# Side-chain replacements in a minibinder against a DUF302 protein

The starting design is a helical minibinder of 64 residues with no reliably predicted position on its target, a DUF302 domain-containing protein from Petrocella atlantisensis. All structures and outcomes here are computed rather than measured.

Target sequence: MNTIYKVQTDKSIFNAKNDLVNNLKTIGFGVLFELNFKDKVEEKGFKLANNFIMMDVCNPSTASEILTQNIEMGYILPCKVVIYENNDQRYVGLLKPTIMVDLISTEYRKIAQEIEEKMINAINLSA

Starting binder sequence: DEEADRFDVDKYTDDQLHLIMLQLAEQTLMLMDLQDEIGENPAVKQRIETNLSIIEKIQNKLAQ

The predicted pose of the binder on its target:
């Protein structure tokens, strides 16, 4: 069982991130939060060698529908995407919505599968 | 750093390492915010440094 979907990219992490933001927008997903962890760590006077972009992404209409039906789904929303380096290798990763919804209730698995398929496609186009 | 040295990346799957790394990153962000509020604290600073060392070990393992 793979909890993380990931794909390697030859793009810079910044180009992959920009392309991902645009491709997510075409499927109704906006970025609620974005932070490059390396930049933040260095701003505070510590060191980290690799870029690590953390993103919370959300389709507001889908999120509203899910939360109206079960507010406890807020524990696993919004969806989390990471874009990171491992030395000279770069990746785009998704914490799978299908895995996360099952922690709360299996009744949302079908909608999570549909979302996950769309997000995986957007990630593949962006990598 | 004894804790970072004892962290064994080979005990975990790649998926588990990703989740541990995300949790450590989130904890580290919270600890840095805490120091903004209360000033630099040696124990908090050490926790941050340990977390960053473990994150780097995970990143190196995942690059293999």
């Amino acid at each position: 069982m793979n909890t993380i979907y990931k794909v390697q990219t030859d793009k810079s992490i910044f180009n992959a991130k920009n392309d991902l933001v645009n491709n997510l927008k075409t499927i109704g997903f906006g970025v609620l939060f974005e932070l490059n962890f390396k930049d933040k760590v260095e701003e505070k006077g510590f060191k980290l060698a690799n870029n690590f972009i953390m993103m919370d992404v959300c389709n507001p209409s889908t999120a509203s529908e899910i939360l109206t039906q079960n507010i406890e789904m807020g524990y696993i929303l919004p969806c989390k995407v990471v874009i990171y380096e491992n030395n000279d290798q770069r990746y785009v990763g998704l914490l799978k919505p299908t895995i996360m919804v099952d922690l709360i209730s299996t009744e949302y698995r079908k909608i999570a599968q549909e979302i996950e398929e769309k997000m995986i496609n957007a990630i593949n186009l962006s990598a | 750093d004894e804790e970072a040295d004892r962290f064994d990346v080979d005990k975990y799957t790649d998926d588990q390492l990703h989740l541990i790394m995300l949790q450590l990153a989130e904890q580290t962000l919270m600890l840095m915010d805490l120091q903004d509020e209360i000033g630099e604290n040696p124990a908090v600073k050490q926790r941050i440094e340990t977390n960053l060392s473990i994150i780097e070990k995970i990143q190196n393992k995942l690059a293999q």

Each step modifies the running best, initially the starting design.

## Step 1: E to Q at position 56

Binder E56, in helix 3, has no assignable contacts. For the Q56 variant, the predicted affinity holds about steady. Removing the charge leaves the placement unresolved, and E56 stays.

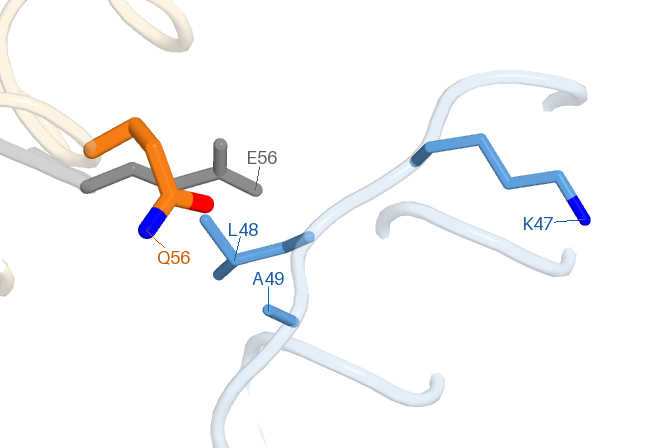
E to Q at position 56 near target K47, L48 and A49, with the old side chain gray, the new one orange and target residues blue. Only one of the repeated predictions is pictured each time, with dashes for its possible hydrogen bonds; the description keeps to bonds found in a majority of the models.

## Step 2: D to E at position 14, M to N at 32

Neither helix 2 residue has a defined partner. This variant may well bind less tightly than the running best, according to the prediction, and is dropped. Its placement is also uncertain, so contacts offer no explanation.

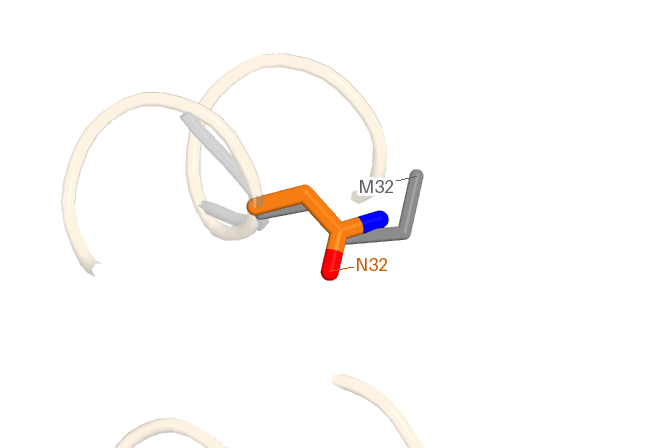
M to N at position 32, with the old binder laid onto the new pose.

## Step 3: Q to I at position 59, A to T at 63

Both residues lie in helix 3, without assignable contacts. After these replacements, the predicted affinity is much higher, and the variant becomes the running best.

The binder now has a defined pose. I59 rests against target N50 and F52, while T63 meets target Y84, E85, N86 and Y91 and hydrogen-bonds to N86. Branched side chains on this partly aromatic surface plausibly anchor the helix, though their contributions cannot be separated.

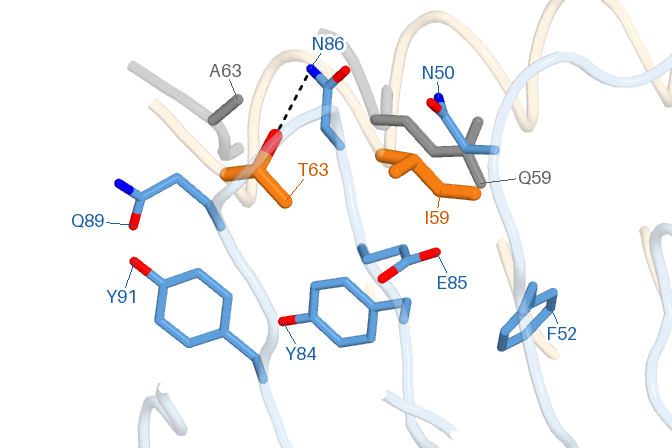
Q to I at position 59 and A to T at 63, with target N50, F52, Y84, N86 and Y91.

## Step 4: E to D at position 56

E56 lies against target loop residues L48 and A49, hydrogen-bonding to the A49 backbone. Shortening it seems to help predicted binding, and D56 is kept.

D56 preserves those contacts and adds hydrogen bonds to the backbone and side chain of target N50. Binder L52 and I55 also reach target L48, suggesting that the shorter acid lets helix 3 settle closer.

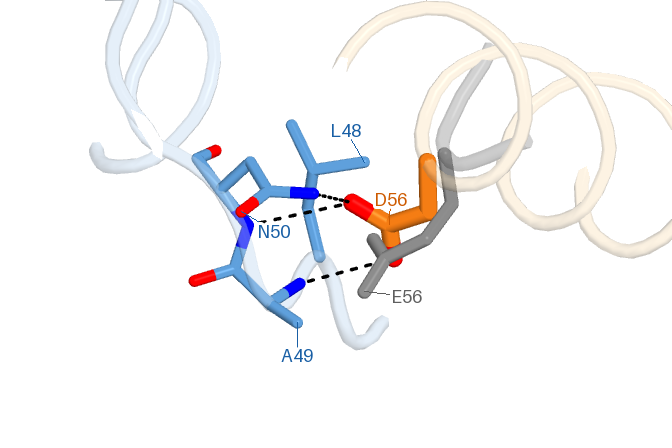
E to D at position 56, with target L48, A49 and N50.

## Step 5: H to F at position 18, A to M at 25

In helix 2, H18 touches target I4 and hydrogen-bonds to Y84, while A25 faces target F37 and M54. With these replacements, the modelled complex seems more loosely bound, and neither is kept.

F18 contacts target I4 and V82, and M25 adds target F52. The Y84 bond disappears, as does the salt bridge from binder D14 to target K6. Lost polar contacts may outweigh the added packing.

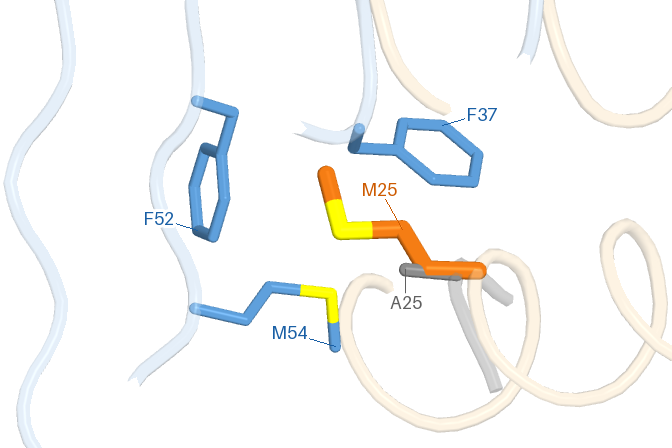
A to M at position 25, with target F37, F52 and M54.

## Step 6: H to D at position 18, L to I at 19

H18 contacts target I4 and Y84, and its neighbour L19 contacts target T3 and L95. For this variant, the predicted affinity is little changed, and the running best stands.

D18 retains the Y84 bond and forms a salt bridge with target K6, while I19 trades target L95 for I4. Binder D14 loses its own bridge to K6, so the exchanges may cancel.

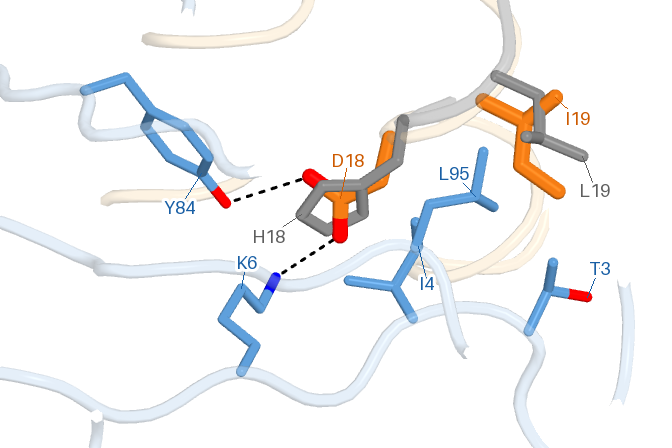
H to D at position 18 and L to I at 19, with target T3, I4, K6, Y84 and L95.

## Step 7: L to V at position 19, E to W at 26, D to V at 56, Q to A at 64

L19 touches target T3 and L95, E26 meets target M54 and pairs with K80, and D56 bonds to target A49 and N50. Terminal Q64 has no stable partner. The variant is expected to bind far less tightly and is discarded.

W26 reaches target F33 and M54 but cannot form the salt bridge. V56 only grazes the loop, and V19 and A64 make no lasting contact. Losing both acids' polar bonds is a likely cause.

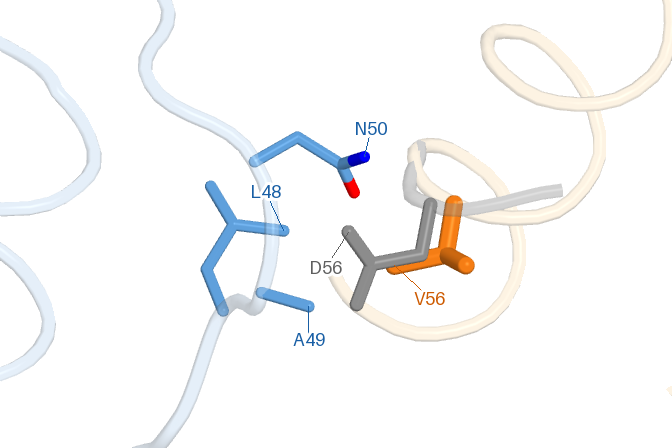
D to V at position 56, with target L48, A49 and N50.

## Step 8: D to N at position 1, R to A at 6, H to D at 18, Q to E at 27

Of these, only H18 consistently touches the target, at I4 and Y84. After the replacements, the computed affinity is higher, and all four are carried forward.

D18 again takes over the bridge to target K6, and the other three remain out of contact. Since D18 brings no net gain alongside I19 in step 6, the contacts do not explain the improvement.

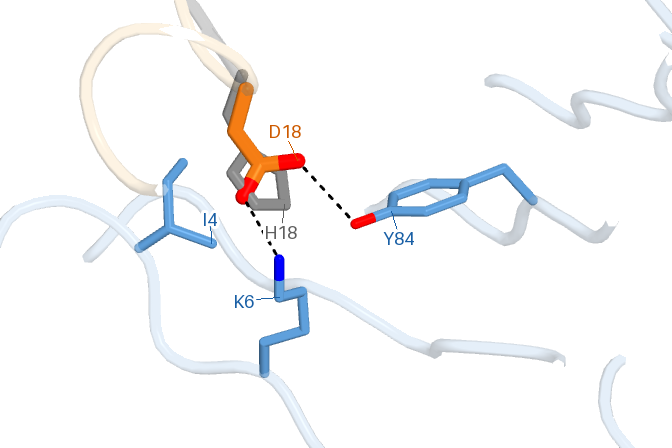
H to D at position 18, with target I4, K6 and Y84.

## Step 9: D to L at position 15, D to Y at 18

D15 hydrogen-bonds to target T3 and the backbone of T3 and I4, while D18 engages target K6 and Y84. The pair of replacements seems to hurt predicted binding severely and is rejected.

L15 merely touches target T3, and Y18 spreads over target I4, V82, Y84 and L95. The bridge from binder E26 to target K80 also breaks. Packing apparently cannot substitute for this polar network.

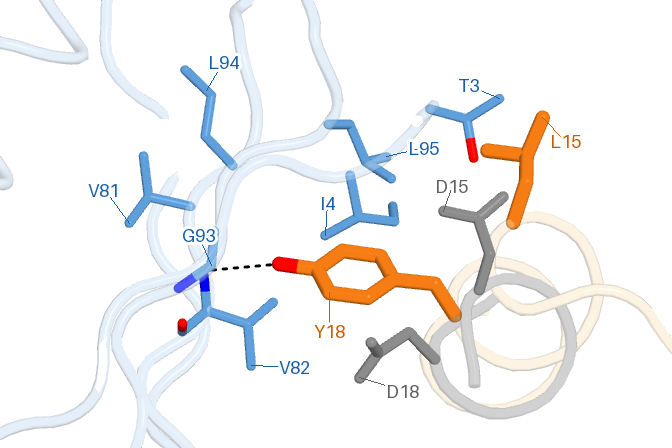
D to L at position 15 and D to Y at 18, with target T3, I4, V82 and L95.

## Step 10: D to M at position 15, E to D at 26, L to I at 62, T to E at 63

D15 bonds to target T3 and I4, E26 to target K80, and T63 to target N86, while L62 rests on target Y84. With these replacements, the modelled complex seems much more loosely bound, and none is kept.

M15 forfeits the hydrogen bonds, and D26 scarcely reaches K80. I62 shifts to target Y91, while E63 bonds to the N86 backbone but leaves both target tyrosines. Several anchors probably weaken together.

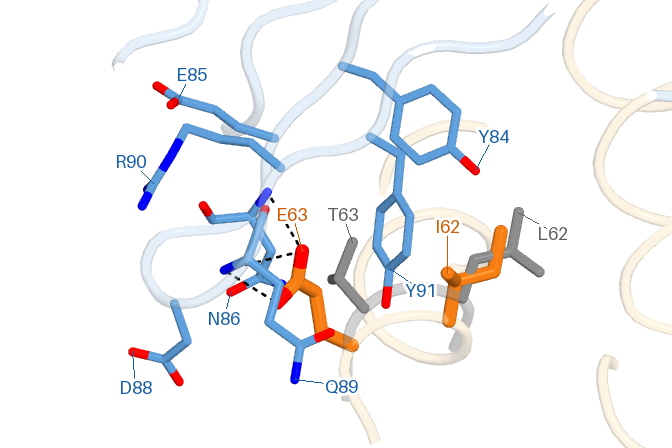
L to I at position 62 and T to E at 63, with target Y84, N86, Q89 and Y91.

## Step 11: M to K at position 21, A to R at 25, L to N at 29, E to D at 49

M21, A25 and L29 together cover target L35, F37, F52, M54 and Y84, and E49 touches target F46. After the replacements, the predicted affinity is far lower, and the running best stands.

The variant has no reliable pose, probably because charged and polar groups are costly to bury against this hydrophobic patch.

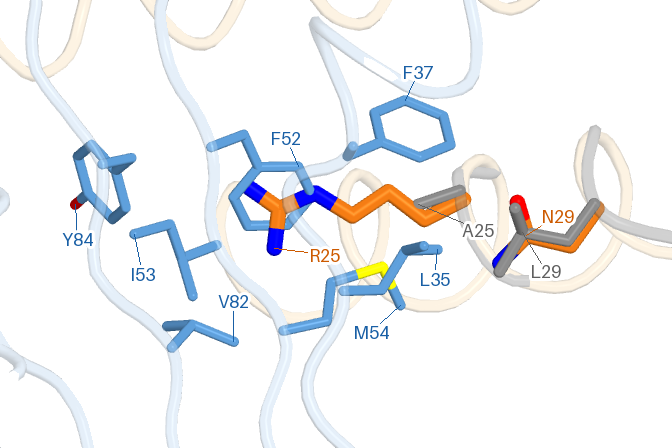
A to R at position 25 and L to N at 29, laid onto the earlier pose, with target L35, F37, F52 and M54.

## Step 12: L to I at position 19, L to N at 31

L19 touches target T3, whereas L31 has no regular partner. The variant is predicted to bind about as tightly as the running best and is not adopted.

I19 adds target I4, and N31 stays unengaged. As in step 6, position 19 appears to accept either isomer.

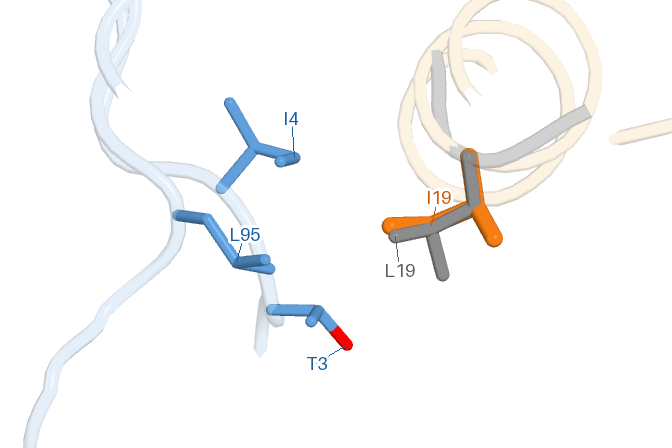
L to I at position 19, with target T3, I4 and L95.

## Step 13: L to W at position 19, L to F at 22, A to Q at 25, D to N at 56

L19 touches target T3, L22 brushes the target's strands, A25 faces target F37, F52 and M54, and D56 bonds to target A49 and N50. After these replacements, the computed affinity is much lower, and all are dropped.

W19 adds target L95 and M100, F22 meets target K80, and Q25 keeps alanine's partners. However, N56 loses the loop bonds, and binder D18 loses its bonds to target K6 and Y84. Added bulk may displace helix 2, although N56 could also be responsible.

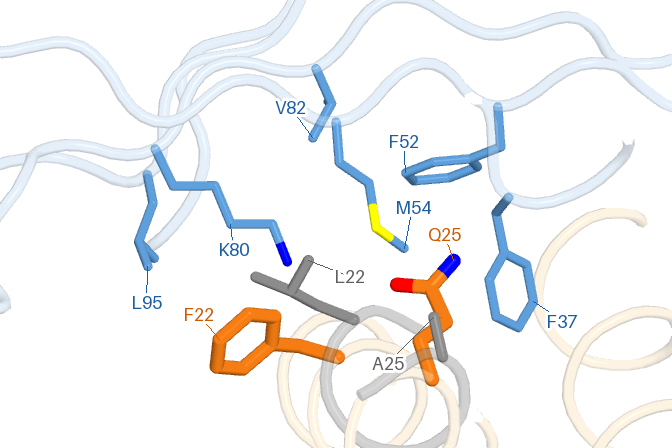
L to F at position 22 and A to Q at 25, with target F37, F52, M54 and K80.

## Step 14: L to K at position 34, N to D at 60

L34 in helix 2 has no persistent contact, and N60 in helix 3 hydrogen-bonds to target N50. The replacements seem to help predicted binding, and both are kept.

D60 bonds to both target N50 and N86, while K34 remains unengaged. The extra bond might contribute, but this step isolates neither replacement.

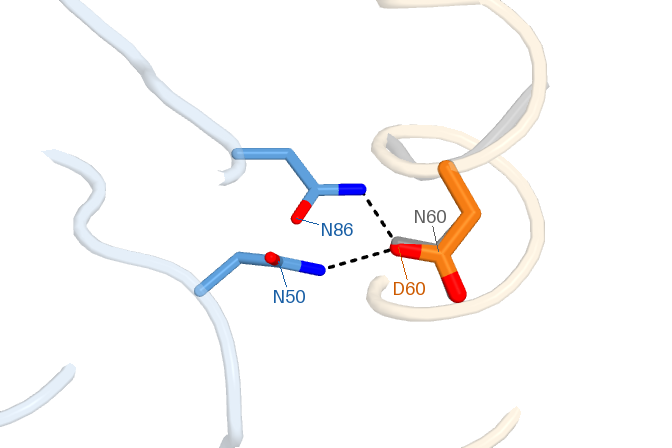
N to D at position 60, with target N50 and N86.

## Step 15: D to N at position 60

This reverts D60, which bonds to target N50 and N86, while retaining binder K34. With N60, the modelled complex seems about as tightly bound, and D60 stays.

N60 now makes both bonds, so the charge appears unnecessary. The preceding gain may therefore owe more to K34, for reasons the contacts do not show.

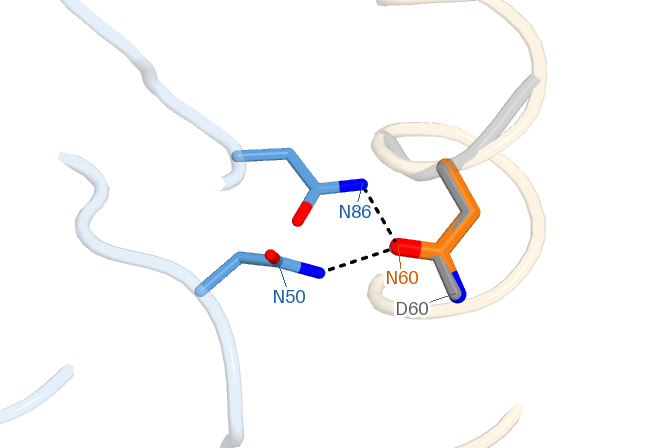
D to N at position 60, with target N50 and N86.

## Step 16: L to A at position 22, L to M at 62

L22 leans on target K80, and L62 on target Y84. For this variant, the predicted affinity declines, and both leucines stay.

M62 still meets Y84, but A22 loses touch with the target. A gap at position 22 is a plausible cause, though an effect of M62 is not excluded.

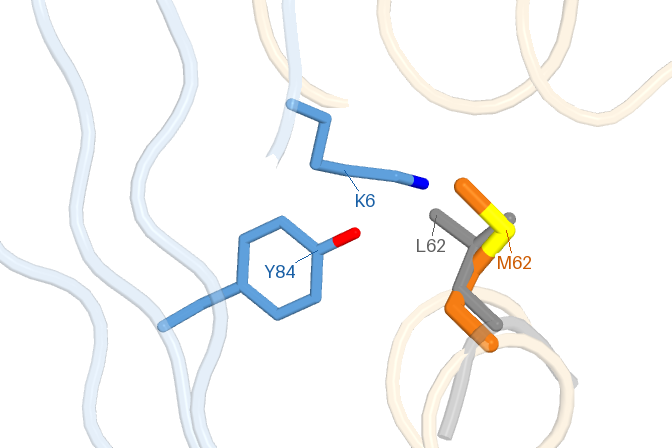
L to M at position 62, with target K6 and Y84.

## The final design and the target's preferences

The overall best is the step 14 design, which has a confidently modelled interface and is predicted to bind far better than the start.

Final binder sequence: NEEADAFDVDKYTDDQLDLIMLQLAEETLMLMDKQDEIGENPAVKQRIETNLSIIDKIIDKLTQ

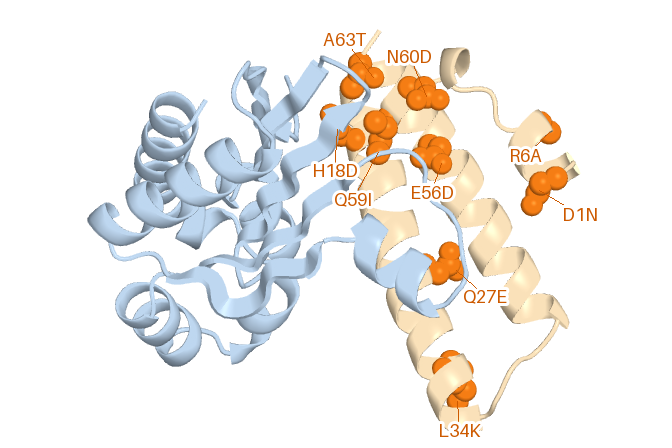
The final complex, with the target pale blue, the binder pale orange and side chains that differ from the start as orange spheres.

On helix 2, the predictions favor a nonpolar centre, with M21, a small A25 and L29 covering the patch around target F37, F52 and M54, and L22 against target K80. Acids border it: D15 bonds to target T3 and I4, D18 to target K6 and Y84, E26 to target K80, and D36 to target K44.

On helix 3, they favor hydrophobic L52 and I55 against target F37 and L48, and a short acid at 56 for the target's A49–N50 loop. I59, L62 and T63 gather around target Y84, with T63 bonding to target N86, and either D or N serves at 60.

The predictions disfavor nonpolar residues at 15, 26 and 56, F or Y at 18, charge or added bulk over the central patch, and alanine at 22. Each of these cautions rests on combined replacements.